# Editing a minibinder against a DUF7660 protein

A tryptophan, with its broad ring and hydrogen-bonding nitrogen, is the most distinctive residue of this site on a DUF7660 domain-containing protein from Bacillaceae. Facing it is a helical minibinder of 81 residues. All structures and binding effects here are computed by a model, not measured.

The target: MEIESIKSKEELISFIDNLMDDLVTNQTEWENLTLGDYLEAIKGWVEDTNSLPSNPNWTTIAKILMAGKFYE

The starting binder: MSEEEELFQLLLKLFREFRDELYDLSGEDEREIREFEEIATDIIEIIAKEYKENGGSPDFFYELGKDMLLRYLRELKAELQ

Backbone model:
């Protein structure tokens, strides 16, 4: 599912399902494997990035969740 | 040229710009440059792989990769002080 196409609650739910499946099936590709590391990554990217819109939307949420997988 | 290759080339261009900046700041210290090259290569490979798996617009993956490279560049620049 393309991250830029996530424009609704239902699409976000489906994205989260896919992310959960990815954690199980592709765990070696995840840089952040504890809840603490994941949340720290989310915080770090939100702090660093200038790419997020001033009014967050469903796509914004998906981007933040994806960043948690590998942001350091 | 595929979109995946375009993303890779854009990130590689950004890497070279940051490497040149680090090279100037470090007084041409090859050890610091090699360290940056190792980490930046890993970042670029991670982003390219994730784009391949997820598809869609490369813009998000470019911005994420750029932010990761910038964060690491900032850390290395702080160590030079």

The binder meets the target through its second and third helices. Each mutant is built on the best design so far, the current lead, and compared with it.

1. The binder's R74, on helix 3, forms a salt bridge with the target's D48. Does R74N improve the fit? No, predicted binding is about unchanged, and the starting design remains the current lead. Asparagine makes no lasting contact with the target, so this bridge appears dispensable.

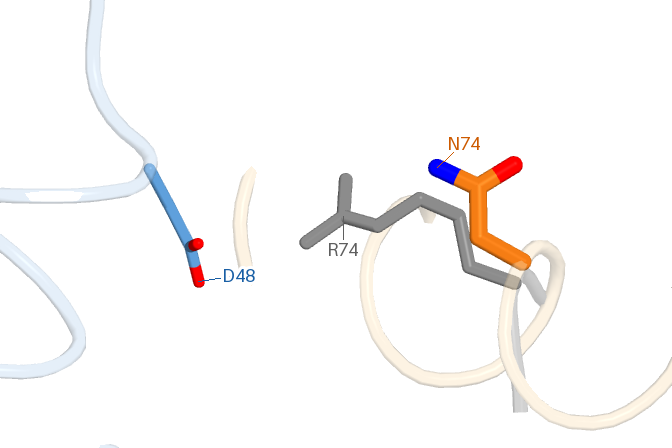
R74N beside the target's D48, with the old side chain gray, the new one orange and target residues blue, as in all the close-ups. In every panel, a dashed line is a polar contact in that particular model; some don't hold up in repeat predictions, and the text doesn't count them.

2. The binder's E17, on helix 1, has no stable contact, while its E53, on helix 2, lies near the target's similarly charged D22 and E29. Is E17A/E53K predicted to bind more strongly or more weakly? Much more weakly. The model cannot place this mutant reliably. Lysine would seem to suit those acidic neighbours, so the contacts do not explain the loss, and either edit could be responsible.

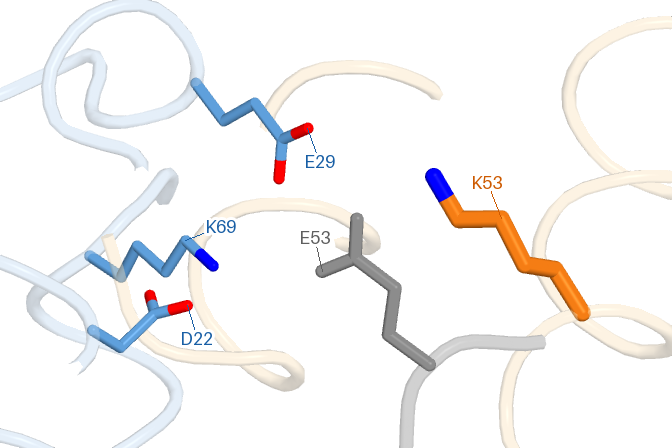
E53K, laid onto the earlier design's pose, near the target's D22, E29 and K69.

3. The binder's E50, on helix 2, rests against the target's M66, K69 and F70, forming a salt bridge with K69 but lying close to acidic E29. What is the predicted verdict on E50D: tighter, looser or the same? Looser, with no dependable pose. Aspartate keeps the charge but is one carbon shorter, so reach probably matters here.

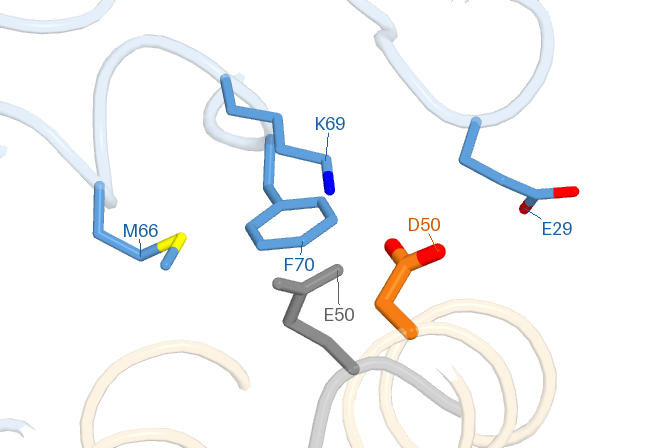
E50D with the target's E29, M66, K69 and F70.

4. On helix 2, the binder's I46 leans on the target's F70, and its N54 grazes the target's M1, E2 and M66. Would I46R/N54E tighten or loosen the modelled grip? Tighten it, and this mutant becomes the current lead. R46 still touches the target's F70, and adds a salt bridge to E31 and hydrogen bonds to the backbone of T28 and E29. E54 makes only glancing contact. A long, positive side chain plausibly suits this acidic patch, though the two edits are not tested separately.

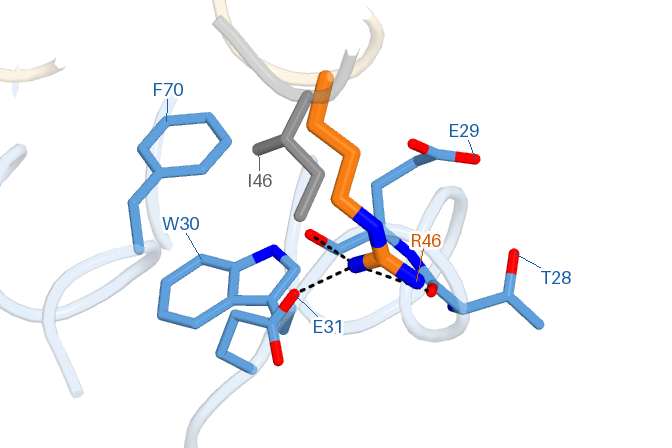
I46R with the target's T28, E29, W30, E31 and F70.

5. On helix 3, the binder's E63 touches the target's S51, and its L64 nestles among the target's W45, A67 and F70. How does E63P/L64V affect the bound state? It is predicted to be greatly destabilised, and the placement becomes uncertain. Proline tends to disrupt helices and valine has less reach than leucine, so either could be at fault.

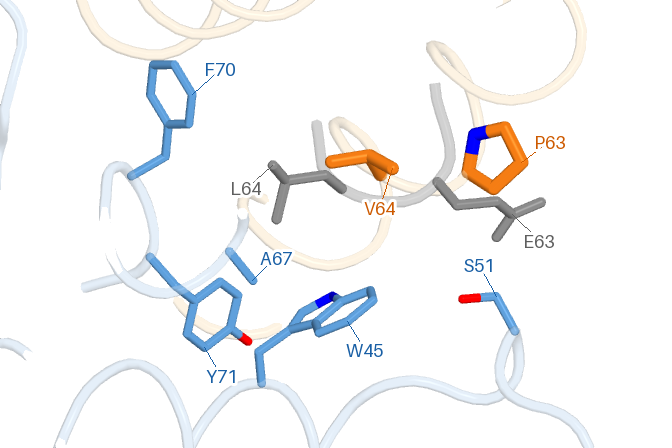
L64V and E63P, laid onto the earlier design's pose, with the target's W45, S51, A67, F70 and Y71.

6. The binder's I47, on helix 2, touches the target's F70, and its F60, on helix 3, sits against the target's I3, W45, K63 and M66. Does I47V/F60Y make the binder stickier? No, it is predicted to be about equally sticky, and neither edit is kept. V47 loses its contact, while Y60 keeps the ring's neighbours and adds hydrogen bonds to the target's backbone at K63 and A67. The edits may both be mild, or may cancel.

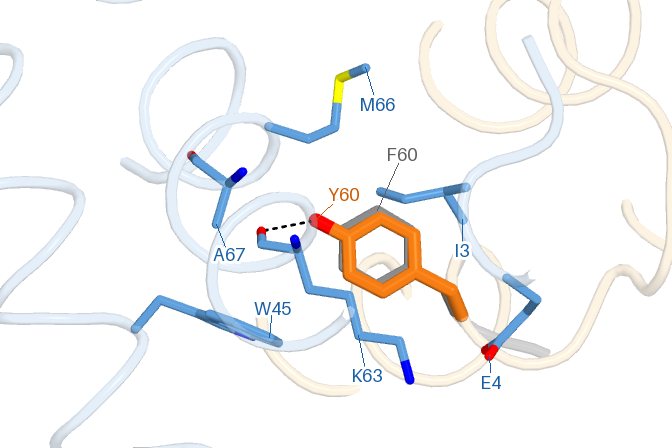
F60Y among the target's I3, E4, W45, K63, M66 and A67.

7. In the current lead, E50 meets the target's M66, K69 and F70, near acidic D22, and L64 meets the target's W45, A67 and F70. Does E50D/L64N improve complementarity? No, predicted binding worsens. The binder adopts a different pose in which neither new residue holds a contact. Polar asparagine is probably a poor match for that hydrophobic patch, but E50D has already hurt on its own.

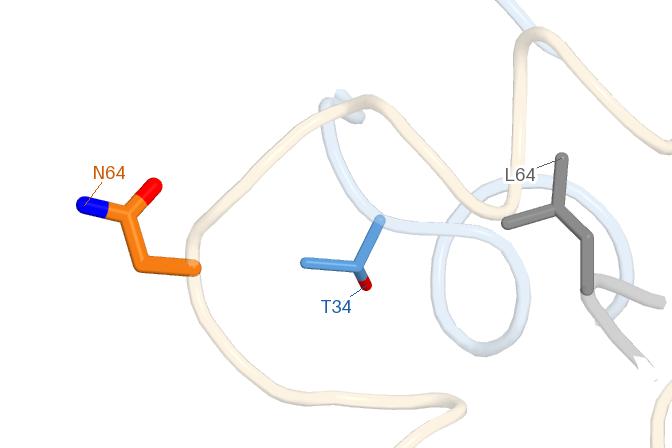
L64N, with the old binder laid onto the new pose and the target's T34 drawn.

8. On helix 3, the binder's D67 hydrogen-bonds to the target's W45 and T49 and has a backbone hydrogen bond with Y71. The binder's M68 lies against the target's F70 and Y71. Is predicted binding stronger or weaker with D67E/M68I? Weaker. I68 keeps both aromatic partners. E67 retains the bonds to the target's W45 and T49, but loses the Y71 bond and its close fit against W45. The longer acid may sit less well, though the paired edit leaves that uncertain.

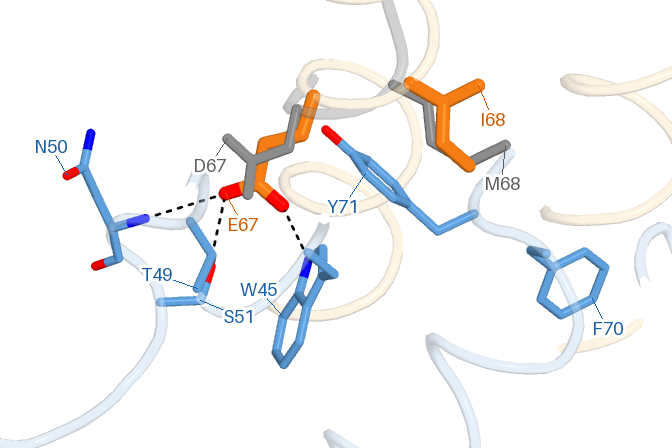
D67E and M68I with the target's W45, T49, N50, S51, F70 and Y71.

9. The binder's E50 pairs with the target's K69 and touches M66 and F70, while the binder's F60 contacts the target's I3, W45, K63 and M66. Is E50L/F60L tighter, looser or the same? Looser, by prediction. L50 keeps only the target's F70. L60 has the same neighbours as before, though it may fill the space less fully. Losing the polar link to K69 could also account for the drop.

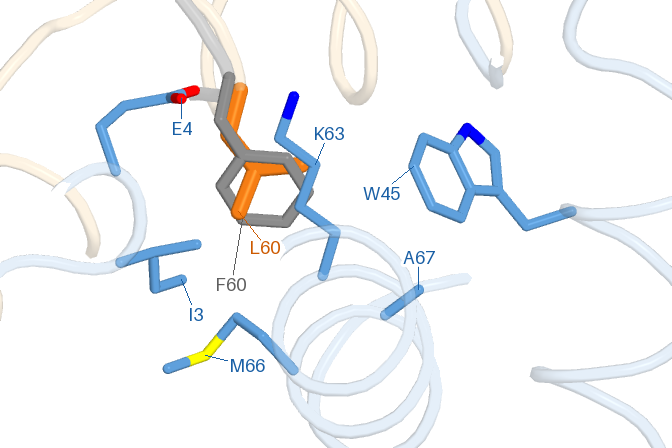
F60L among the target's I3, E4, W45, K63, M66 and A67.

10. The binder's D67 makes hydrogen bonds with the target's W45, T49 and Y71. Would D67L tighten or loosen the grip? It is expected to loosen it. Leucine lies against the target's W45, D48, T49 and Y71 but makes none of those bonds. This spot apparently needs a well-placed hydrogen-bond acceptor more than extra hydrophobic surface.

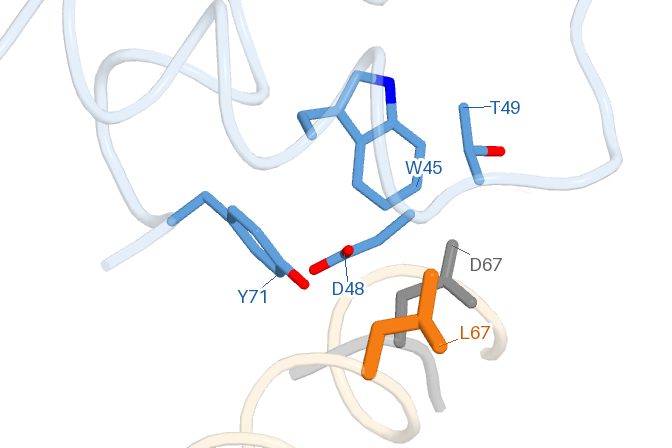
D67L with the target's W45, D48, T49 and Y71.

11. In the loop between helices 2 and 3, the binder's G56 and S57 just brush the target's E2 and E4, respectively. What does G56R/S57R do to the modelled bound state? It destabilises it severely, leaving no trustworthy pose. The charges look complementary, so the contacts offer no explanation. Perhaps the turn needs glycine's flexibility or small side chains.

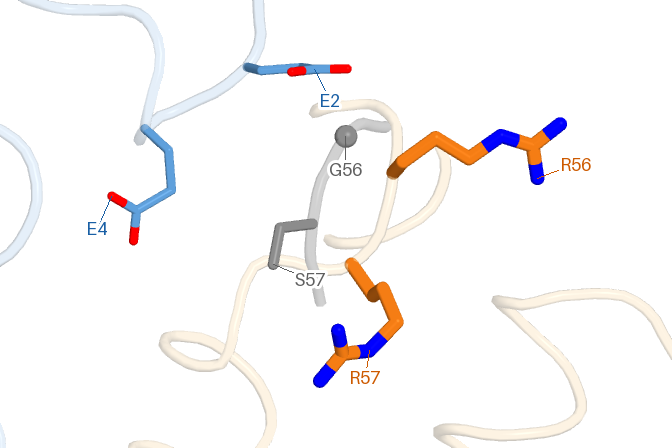
S57R and G56R near the target's E2 and E4.

12. The binder's E50 reaches the target's M66, K69 and F70, and its L64 fits among the target's W45, A67 and F70. Does E50D/L64F make a stickier binder? No, it is predicted to be far less sticky, and the model cannot dock it convincingly. Phenylalanine may be too bulky between the target's rings, although E50D again clouds the picture.

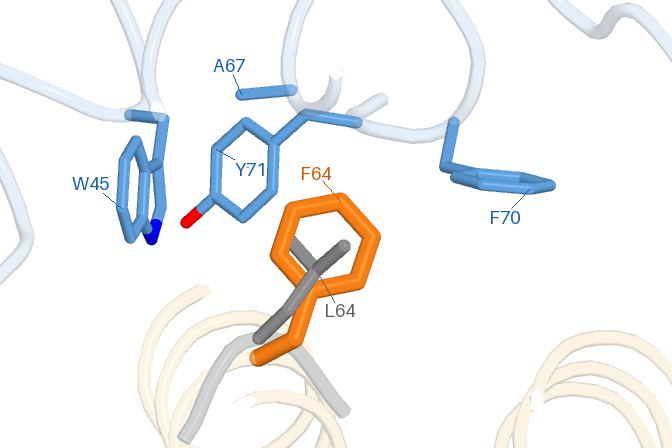
L64F with the target's W45, A67, F70 and Y71.

13. The binder's E54 skims the target's M1, E2, I3 and M66. Does E54D improve the match? No, computed binding is essentially unchanged, so the current lead stands. D54 settles against the target's E2 and I3 and hydrogen-bonds to the I3 backbone. The added contacts bring no clear gain, and either acid seems acceptable.

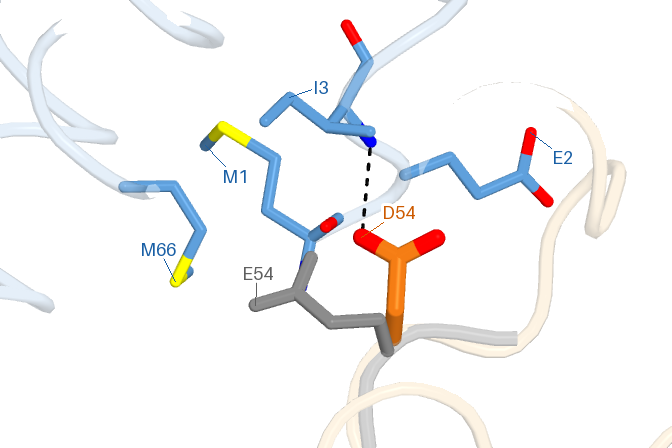
E54D with the target's M1, E2, I3 and M66.

14. The binder's E50 and R74 form salt bridges with the target's K69 and D48, respectively. Stronger or weaker for E50D/R74K? Predicted binding is far weaker. Both bridges vanish: D50 touches only the target's F70, and K74 holds on to nothing. Since the starting design tolerates R74N but not E50D, the shortened acid is the likelier cause.

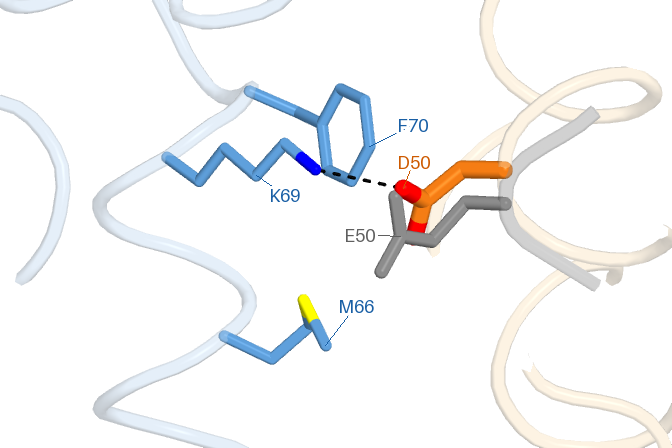
E50D with the target's M66, K69 and F70.

15. The binder's F60 sits among the target's I3, W45, K63 and M66. Further along helix 3, its R71 lies against the target's Y71 and forms salt bridges with D48 and E72. What is the verdict on F60K/R71Y? Far looser in the model, with no reliable placement. Putting a charge into a largely hydrophobic pocket is probably costly, and removing the arginine may add to the damage.

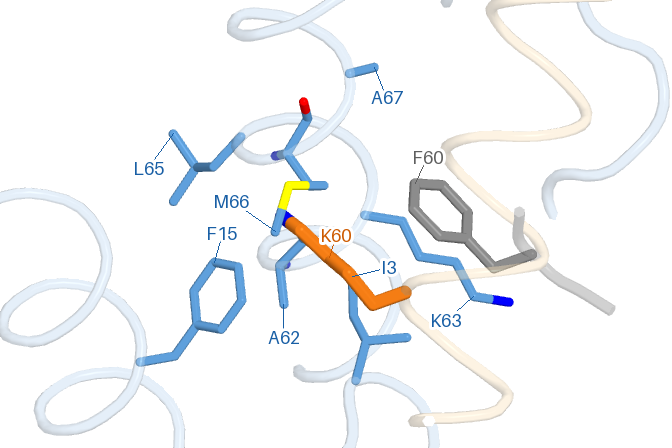
F60K, laid onto the earlier design's pose, among the target's I3, F15, A62, K63, L65, M66 and A67.

16. The binder's E53 lies close to the target's D22, negative against negative. Would E53R tighten or loosen the predicted grip? Tighten it, and the edit joins the current lead. R53 forms a salt bridge with D22, apparently outweighing its proximity to the target's positive K69. Charge may not be the whole story, given the poor showing of E17A/E53K, though that mutant has a second edit and a different parent.

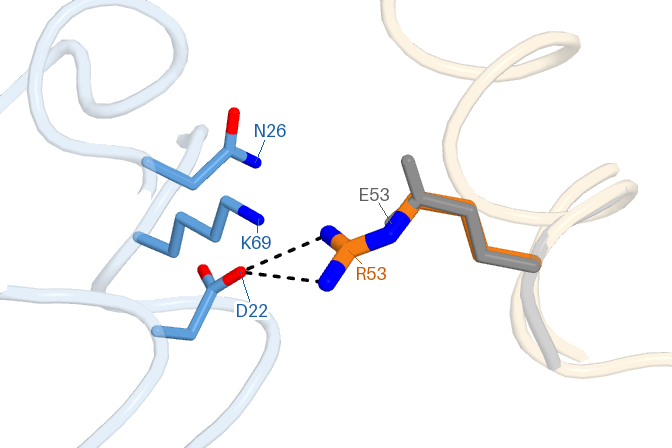
E53R with the target's D22, N26 and K69.

17. The binder's E50 still pairs with the target's K69 and touches M66 and F70, with acidic D22 nearby. The binder's M68 rests on the target's F70 and Y71. How does E50Q/M68I affect the bound state? It is predicted to be stabilised, and both edits are carried forward. Q50 keeps the hydrophobic contacts and hydrogen-bonds to the target's K69, I68 keeps both rings, and the binder's R53 gains a salt bridge to the target's E29. Glutamine plausibly offers glutamate's reach without repelling D22, but neither edit is tested alone.

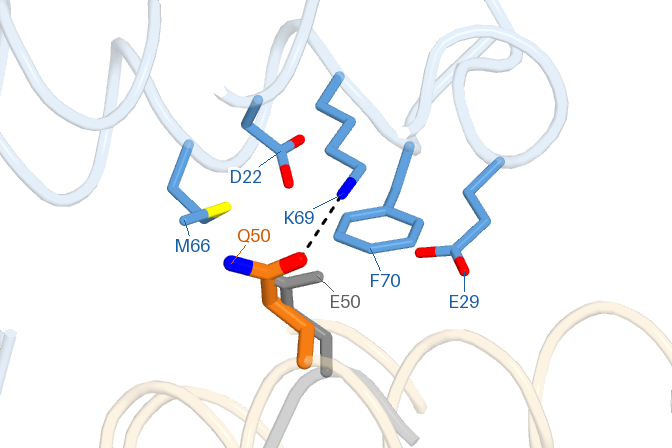
E50Q with the target's D22, E29, M66, K69 and F70.

18. The binder's E54 now rests on the target's M1 and shares a backbone hydrogen bond with E2. Does E54K make the binder stickier? No, it is predicted to be much less sticky. K54 only grazes the target's M1, E2 and N18, and the binder's F61 loses touch with the target's M66. Lysine may unsettle the fit beside the target's N-terminus, although these small contact changes hardly explain so large a drop.

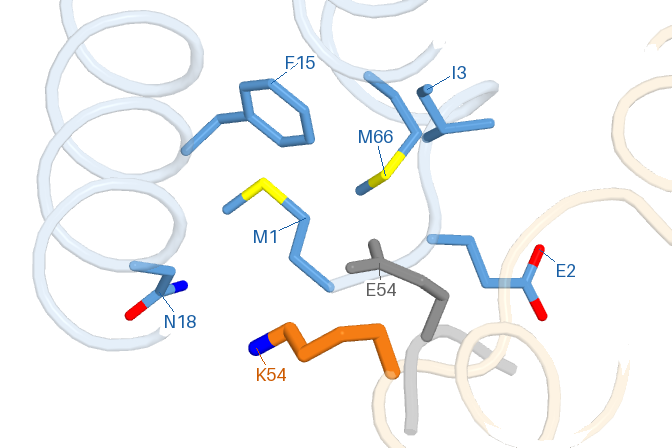
E54K with the target's M1, E2, I3, F15, N18 and M66.

19. The binder's F61, on helix 3, lies against the target's M66. Does F61Y improve complementarity? No, predicted binding stays about level, and the current lead is retained. Tyrosine makes the same contact, and its hydroxyl finds no partner on the target, so the ring seems to do the work.

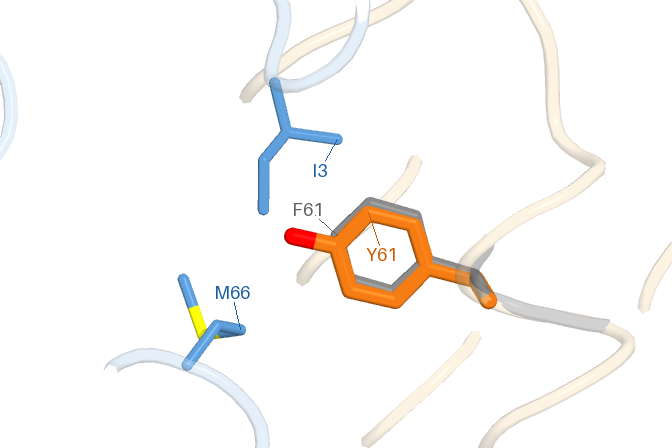
F61Y with the target's I3 and M66.

The best design overall is mutant 17, which carries I46R/E50Q/E53R/N54E/M68I. It is predicted to bind far better than the starting design, with a confidently modelled interface.

Its sequence: MSEEEELFQLLLKLFREFRDELYDLSGEDEREIREFEEIATDIIERIAKQYKREGGSPDFFYELGKDILLRYLRELKAELQ

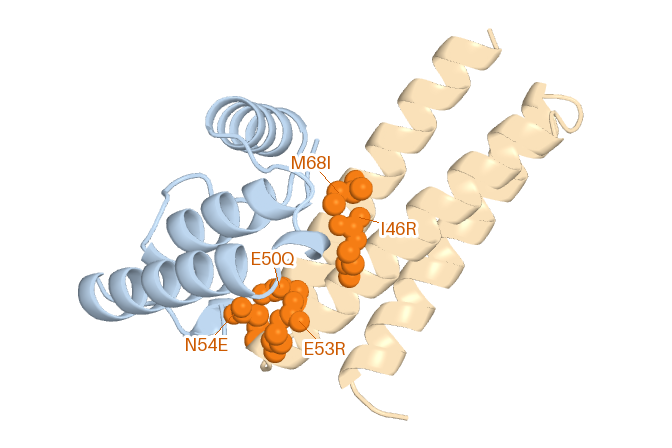
The whole final complex, with the target pale blue, the binder pale orange and the side chains that differ from the start as orange spheres.

So what does this target want? The predictions favor a hydrophobic centre against the target's I3, W45, M66, A67, F70 and Y71. The binder supplies it with an aromatic ring at 60 and leucine at 64, supported by a ring at 61 and isoleucine at 68, although the evidence for 60, 64 and 68 comes from paired edits. Beside that centre, they favor aspartate at binder position 67, hydrogen-bonded to the target's W45 and T49.

On helix 2, the predictions favor arginines at 46 and 53, facing the target's acidic D22, E29 and E31. Position 50 seems to need a side chain long and polar enough to cover the target's M66 and F70 while bonding to K69, as glutamine does. Either acid serves at 54, and the salt bridge from 74 appears optional.

They argue against aspartate at binder position 50, lysine at 54 and leucine at 67. With less certainty, they also disfavor a charge at 60, a change of size or polarity at 64, proline in helix 3 and arginines in the loop at 56 and 57.